# Design review: a minibinder for an Activator of Hsp90 ATPase homologue 1/2-like C-terminal domain-containing protein

Target sequence, possibly a single domain of the protein: MKSIQQKYIINAPLAKVWQALVDPSLIEDWGGGPAKMGDQAGFEFELWGGDIYGKNIEVVPQSKLVQEWTAGEWNQPSKVTLTLSGKGNKTTVELLHEDVPDGETLEFEDGWKTNYLGPLKEYAENFL

Starting binder, 64 residues: NRRKLIRQIGFILRRIAQLIRLLARHAGSMSPEQIETLIRMIRRFMRMVERLMEELEEELERNQ

Here is the predicted structure of the unmutated complex.
Amino acid sequence: MKSIQQKYIINAPLAKVWQALVDPSLIEDWGGGPAKMGDQAGFEFELWGGDIYGKNIEVVPQSKLVQEWTAGEWNQPSKVTLTLSGKGNKTTVELLHEDVPDGETLEFEDGWKTNYLGPLKEYAENFL
Amino acid sequence: NRRKLIRQIGFILRRIAQLIRLLARHAGSMSPEQIETLIRMIRRFMRMVERLMEELEEELERNQ
């Protein structure tokens, strides 16, 4: 099991970046859909039509999102922590993704950049 | 403003391409409901591109 750590500086307001993480219509707009998502602890979510699924564990609005993430037939969920901070038109998003299966780490490292937080950043900066 | 519109159009076109690739890769195993969902998402993005193209055209006319 391995962990992934990434940091993004997004030129968009904190509240807007937060909505892009938890609002399923915005998730579909930046490329995470088809999506089911909510902003409550315990919410069972899906991304990319269920290719990734899991559960919200901790939700602190505009500050912290902790989720269990499962892909395919993993024996146990991984853990994603997204921490947000910022002021004005600049938001910092810090990613910690723990318990990633060793054979999956490079794919998920790249996937966060190309399929999730990268597109989310581009979307927020050009549409929000 | 013109540069932003071009970036927005490019972004949405990449989203459409992503969904078309997903449909092409999995069409044989998808339920009719799953296919309908993907088609609906693609059509929504196509409408967004059309709106952005109209806005770009208006912007270019204003700067002649």

The site on the target is mostly helical, comprising Glu28, Asp29 and Trp30 together with Pro119, Glu122, Tyr123, Asn126 and Phe127. Loop residues Gly31, Gly33, Pro34 and Trp48 and the strand residue Asp51 complete the region. The binder's first helix lies along target Trp30 and the stretch from Pro119 to Phe127, while its second helix meets target Glu28, Asp29, Gly33 and Pro34.

All structures and effects on binding here are predictions, and none has been measured. Each trial changes the reference, meaning the best design so far, and is compared with it.

## 1. p.Gln8Asp and p.Arg14Phe

With p.Gln8Asp and p.Arg14Phe, the binder ranks far worse than the reference, here the starting design. Both positions are in the first helix. Binder Gln8 normally hydrogen-bonds to the backbone of target Asn126 and rests against Asn126 and Phe127, while binder Arg14 forms a salt bridge with target Glu122.

The variant cannot be placed reliably on the target. Aspartate lacks glutamine's reach and its hydrogen-bond donor, and phenylalanine cannot form a salt bridge, so either change could be responsible.

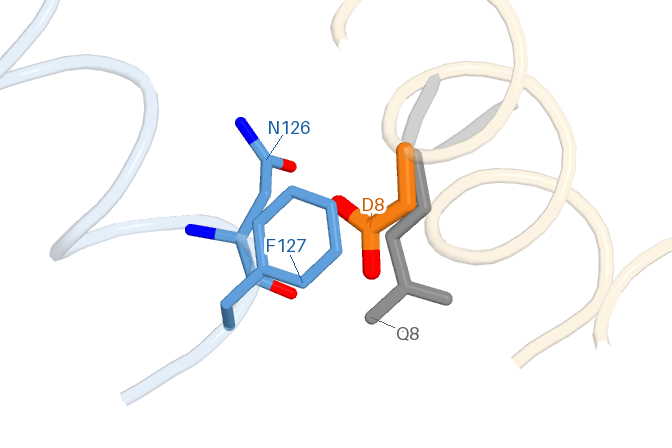
The p.Gln8Asp change overlaid on the earlier pose beside target Asn126 and Phe127, with the old side chain gray, the new one orange and target residues blue. Here and below, any dashes link polar atoms that lie close in one sampled model; the description keeps to bonds found in a majority of the models.

## 2. p.Gln8Glu

On its own, p.Gln8Glu scores far below the reference, again without a dependable pose. Glutamate keeps glutamine's length but replaces its amide with a charged carboxylate, which cannot donate a hydrogen bond to the backbone of target Asn126. Matching the shape is apparently not enough, and a negative charge against target Phe127 may add a desolvation cost.

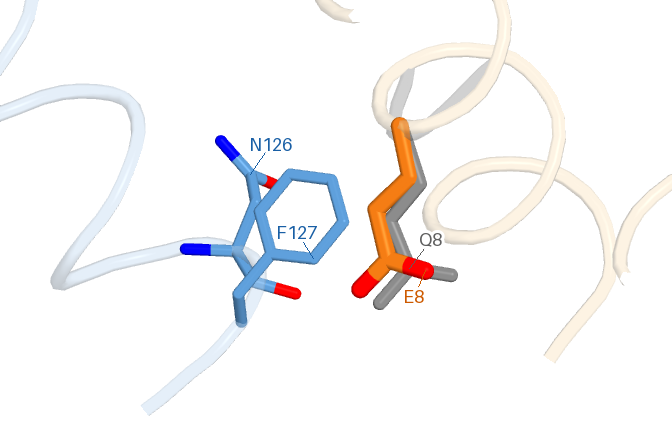
The p.Gln8Glu change overlaid on the earlier pose, with target Asn126 and Phe127.

## 3. p.Phe11Tyr

The p.Phe11Tyr variant is predicted to bind far worse. Binder Phe11, in the first helix, nestles among target Trp30, Pro119, Glu122, Tyr123 and Phe127. Tyrosine adds only a hydroxyl, yet no trustworthy complex emerges. This largely nonpolar pocket probably lacks either room or a hydrogen-bonding partner for the extra group.

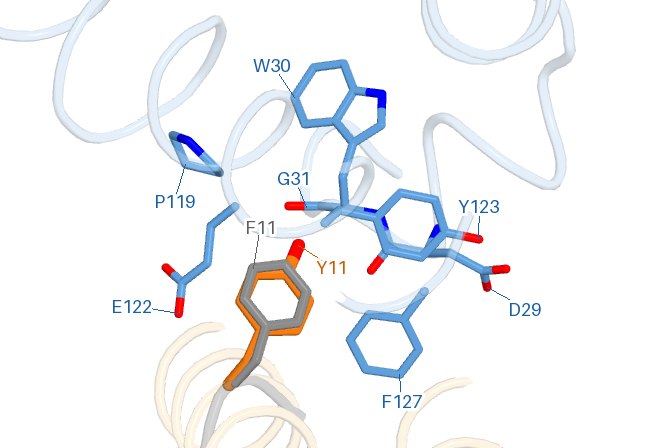
The p.Phe11Tyr change overlaid on the earlier pose, among target Asp29, Trp30, Gly31, Pro119, Glu122, Tyr123 and Phe127.

## 4. p.Gln8Phe

Predicted affinity decreases sharply with p.Gln8Phe, and the binder's placement becomes uncertain. An aromatic ring might seem a natural partner for target Phe127, but it is bulky and cannot hydrogen-bond to the Asn126 backbone. Aspartate, glutamate and phenylalanine all lack a side-chain donor, which suggests that the amide is what matters here.

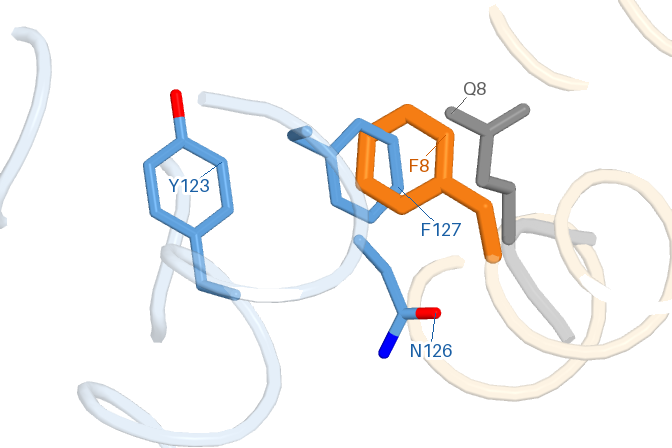
The p.Gln8Phe change overlaid on the earlier pose, near target Tyr123, Asn126 and Phe127.

## 5. p.Lys4His and p.Gln18Glu

Together, p.Lys4His and p.Gln18Glu rank worse than the reference. In the first helix, binder Lys4 originally lies against target Asn126, and binder Gln18 hydrogen-bonds to the backbone of target Gly31.

The variant adopts a different pose, in which binder His4 touches target Gly49 and hydrogen-bonds to Asp51, while binder Glu18 has no lasting partner. These histidine contacts belong to another arrangement, so they do not add to the original interface. Which change drives the shift is unresolved.

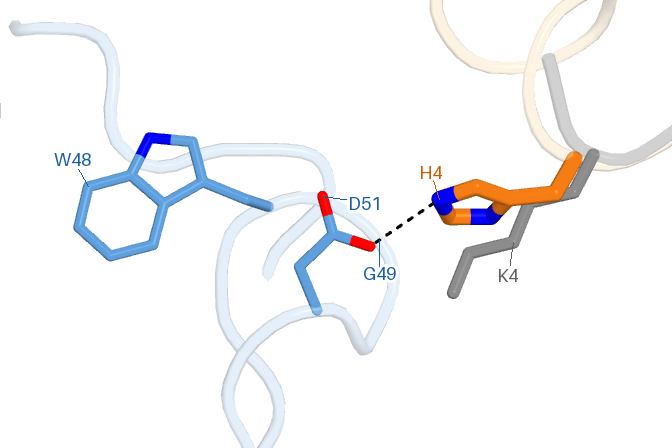
The p.Lys4His change with the old binder overlaid on the new pose, beside target Trp48, Gly49 and Asp51.

## 6. p.Leu52Tyr

With p.Leu52Tyr, the design scores far below the reference. Binder Leu52, in the second helix, has no consistent contact with the target, yet the tyrosine variant yields no reliable pose. The contacts do not explain this. The larger ring might disturb the binder's own helix packing or crowd nearby target Phe127.

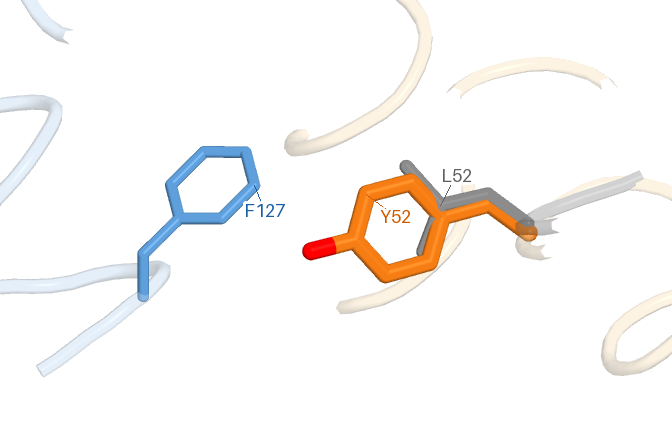
The p.Leu52Tyr change overlaid on the earlier pose, with target Phe127.

## 7. p.Leu22Met

The p.Leu22Met variant is predicted to bind more tightly and becomes the reference. Binder Leu22, late in the first helix, makes no persistent contact, whereas Met22 reaches target Trp48. Methionine is longer, unbranched and flexible, and its sulfur sits comfortably against aromatic rings. That added nonpolar contact is the likely source of the gain.

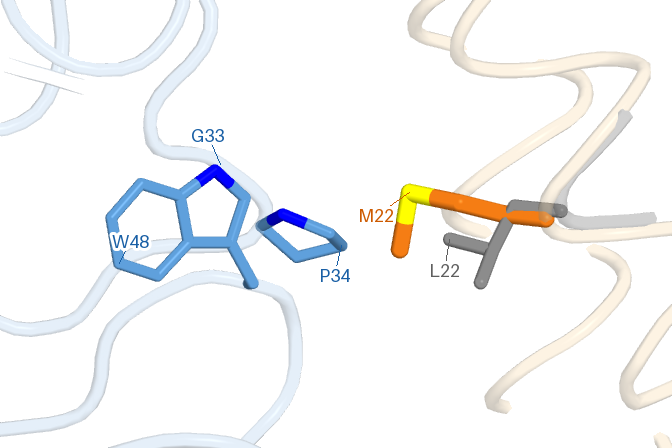
The p.Leu22Met change, with target Gly33, Pro34 and Trp48.

## 8. p.Arg21Asp

Adding p.Arg21Asp ranks better, and the change is carried forward alongside Met22. Neither arginine nor aspartate at this first-helix position engages the target, and the hydrogen bond from binder Gln18 to target Gly31 disappears. The contacts therefore offer no explanation, although easing charge repulsion along an arginine-rich helix is one possibility. The Gln18 bond appears dispensable in this design.

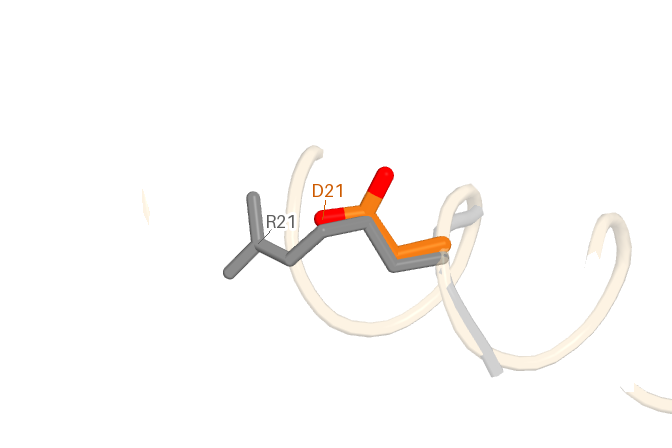
The p.Arg21Asp change, with no target residue near enough to be drawn.

## 9. p.Met22Ile and p.Met48Val

The pair p.Met22Ile and p.Met48Val is predicted to bind more weakly, so both methionines stay. In the current reference, binder Met22 only grazes target Gly33 and Pro34, and Ile22 loses even that. Binder position 48, in the second helix, has no regular target contact as either residue.

Reduced reach at position 22 would fit the earlier leucine result. However, both replacements are also beta-branched and less suited to helices, so the loss cannot be assigned to one.

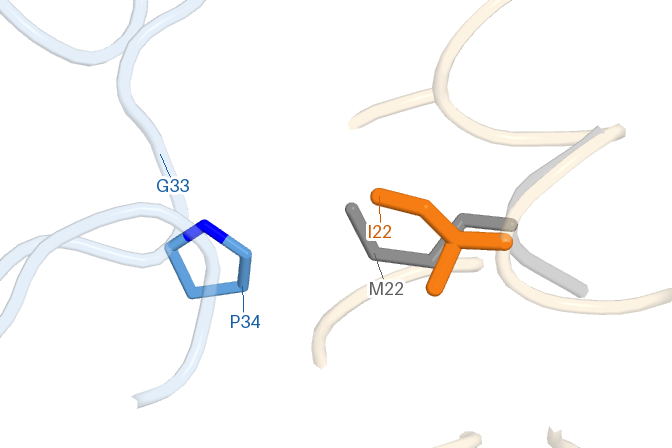
The p.Met22Ile change, with target Gly33 and Pro34.

## 10. p.Arg43Glu

Predicted affinity is essentially unchanged by p.Arg43Glu, which is not retained. This second-helix position has no stable contact with the target before or after the charge reversal. Making the binder less positive is evidently no general route to improvement.

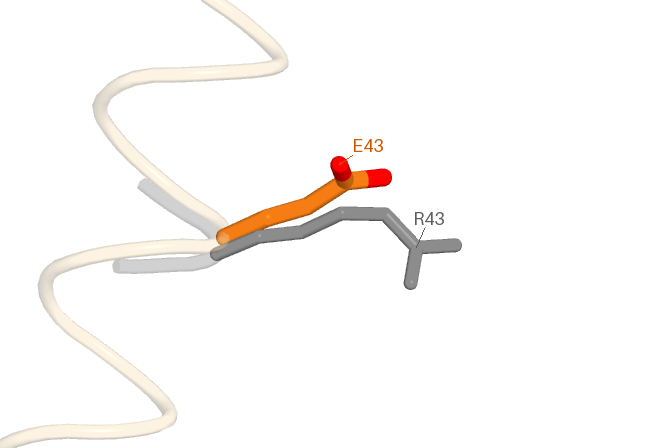
The p.Arg43Glu change, with no target residue close enough to appear.

## 11. p.Ile12Ala and p.Phe45His

Combining p.Ile12Ala with p.Phe45His ranks far worse. In the reference, binder Ile12 in the first helix leans on target Phe127, and binder Phe45 in the second lies against target Asp29. The variant has no credible docked position. Alanine removes most of a nonpolar side chain and histidine substitutes a smaller, polar ring, so both may weaken packing, in proportions this trial cannot reveal.

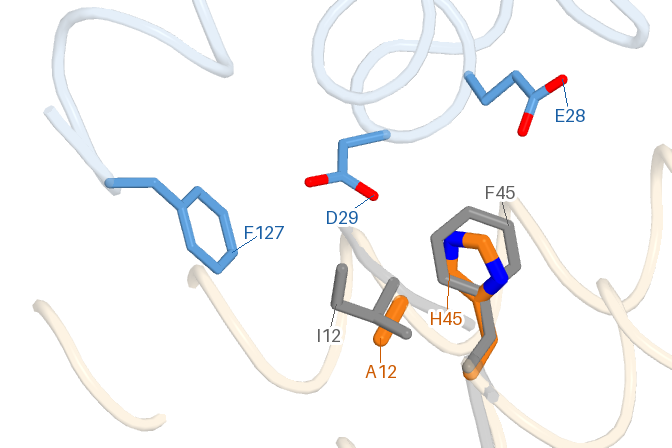
The p.Phe45His and p.Ile12Ala changes overlaid on the earlier pose, with target Glu28, Asp29 and Phe127.

## 12. p.Met41Leu and p.Arg44Lys

With p.Met41Leu and p.Arg44Lys, the design scores about level with the reference, which stays in place. In the second helix, binder Leu41 keeps methionine's contacts with target Glu28 and Pro34 but drops Gly33. Binder Lys44 preserves the salt bridge to target Asp29. Retaining a nonpolar side chain and a positive charge seems sufficient for this pair.

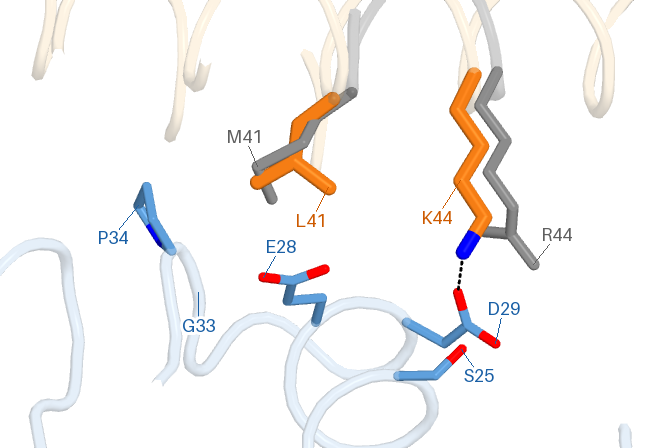
The p.Met41Leu and p.Arg44Lys changes, with target Ser25, Glu28, Asp29, Gly33 and Pro34.

## 13. p.Gly10Ala and p.His26Lys

Predicted affinity increases with p.Gly10Ala and p.His26Lys, and both enter the reference. Binder His26, toward the end of the first helix, has no sustained target contact, but the longer, positively charged Lys26 forms a salt bridge with target Asp51. Binder position 10 stays out of the interface, though alanine generally stabilizes a helix relative to glycine. Either effect, or both, could account for the gain.

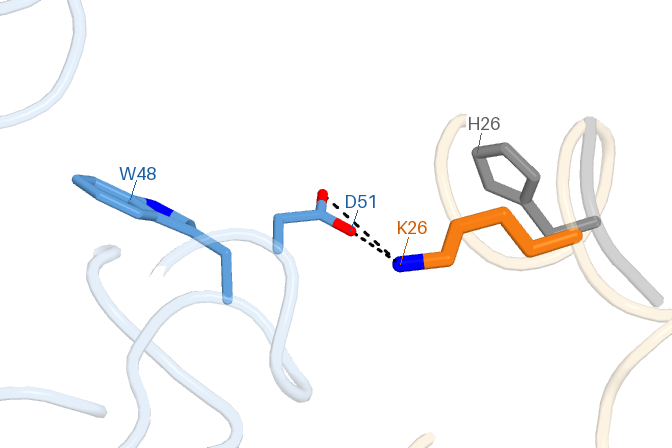
The p.His26Lys change, with target Trp48 and Asp51.

## 14. p.Gln8Phe

Applied to the updated reference, p.Gln8Phe is predicted to bind far worse, as in trial 4. Binder Gln8 still hydrogen-bonds to the target Asn126 backbone and touches Phe127, and replacing it again leaves the pose undetermined. The gains made elsewhere do not compensate.

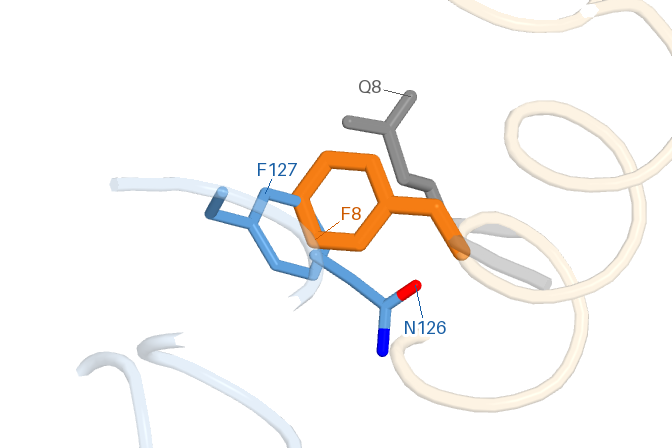
The p.Gln8Phe change overlaid on the preceding design's pose, with target Asn126 and Phe127.

## 15. p.Arg15Gln and p.Met41Leu

The variant carrying p.Arg15Gln and p.Met41Leu scores below the reference. Binder Arg15, in the first helix, lies against target Trp30, whereas Gln15 only brushes Asp29, Trp30 and Gly31. Binder Leu41 maintains the contacts with target Glu28, Gly33 and Pro34.

Since Leu41 is tolerated in trial 12, suspicion falls on position 15, although that change is never tested alone. Arginine's long chain and flat, cationic tip generally suit a tryptophan ring.

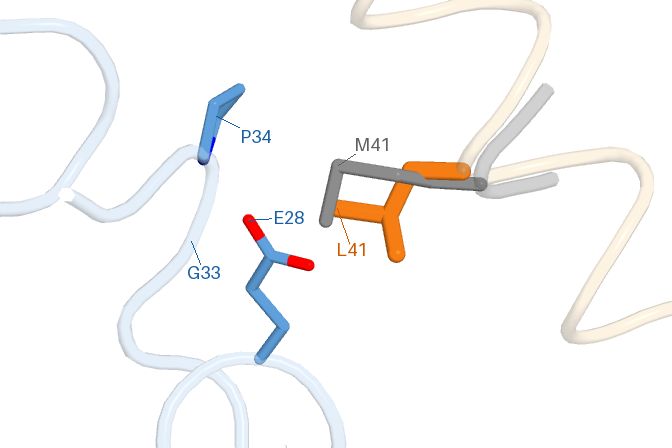
The p.Met41Leu change, with target Glu28, Gly33 and Pro34.

## 16. p.Leu38Val

The p.Leu38Val variant ranks about the same and is not adopted. Both leucine and valine at this second-helix position touch target Pro34, so the smaller nonpolar side chain appears adequate.

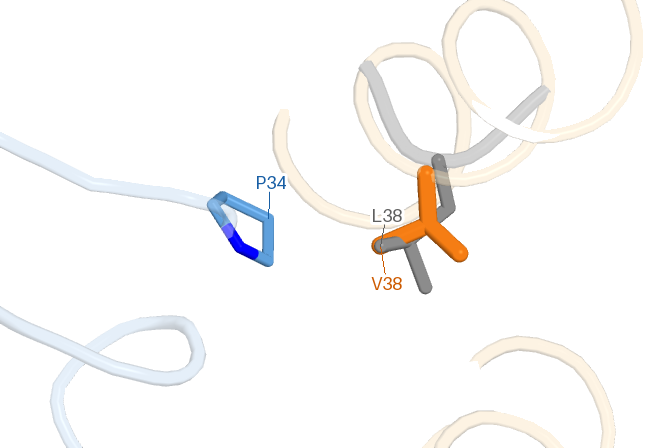
The p.Leu38Val change, with target Pro34.

## The final design

The best design comes from trial 13 and carries p.Gly10Ala, p.Arg21Asp, p.Leu22Met and p.His26Lys. It ranks far better than the start, with a confidently predicted interface in which binder Met22 rests against target Pro34 and Trp48.

Final sequence: NRRKLIRQIAFILRRIAQLIDMLARKAGSMSPEQIETLIRMIRRFMRMVERLMEELEEELERNQ

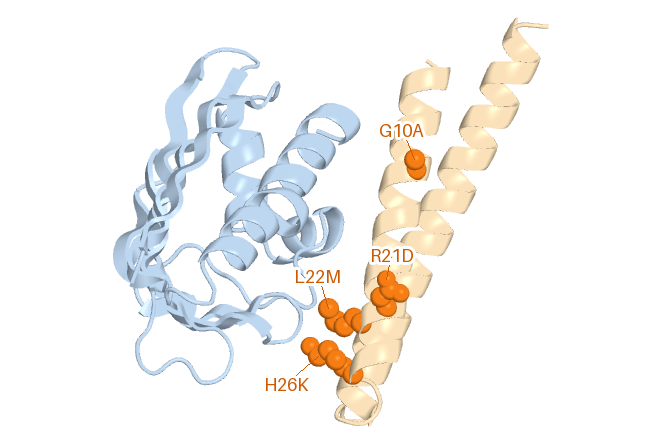
The whole final complex, with the target pale blue, the binder pale orange and side chains that differ from the start shown as orange spheres.

## What this target wants from a binder

The predictions favor a first helix anchored by binder Gln8, whose amide bonds to the target Asn126 backbone, and binder Phe11, which occupies the pocket around target Trp30, Tyr123 and Phe127. Further along, they favor a long, flexible nonpolar residue at binder position 22 to reach target Pro34 and Trp48. Binder Asp21 also helps, for reasons the interface does not show.

Paired changes give weaker evidence for keeping binder Ile12 against target Phe127, Arg14 against Glu122, Arg15 against Trp30 and Phe45 against Asp29. The same caution applies to binder Lys26, which pairs with target Asp51, and to its companion Ala10. Binder Lys4 and Arg7 meet target Asn126 and Thr37 meets Pro34, but their individual contributions are untested.

The second helix tolerates conservative changes at binder positions 38, 41 and 44, where the tested side chains remain nonpolar beside target Pro34 and positive opposite Asp29. The predictions argue most strongly against acidic or aromatic residues at binder position 8, a hydroxyl on the ring at position 11, and tyrosine at position 52.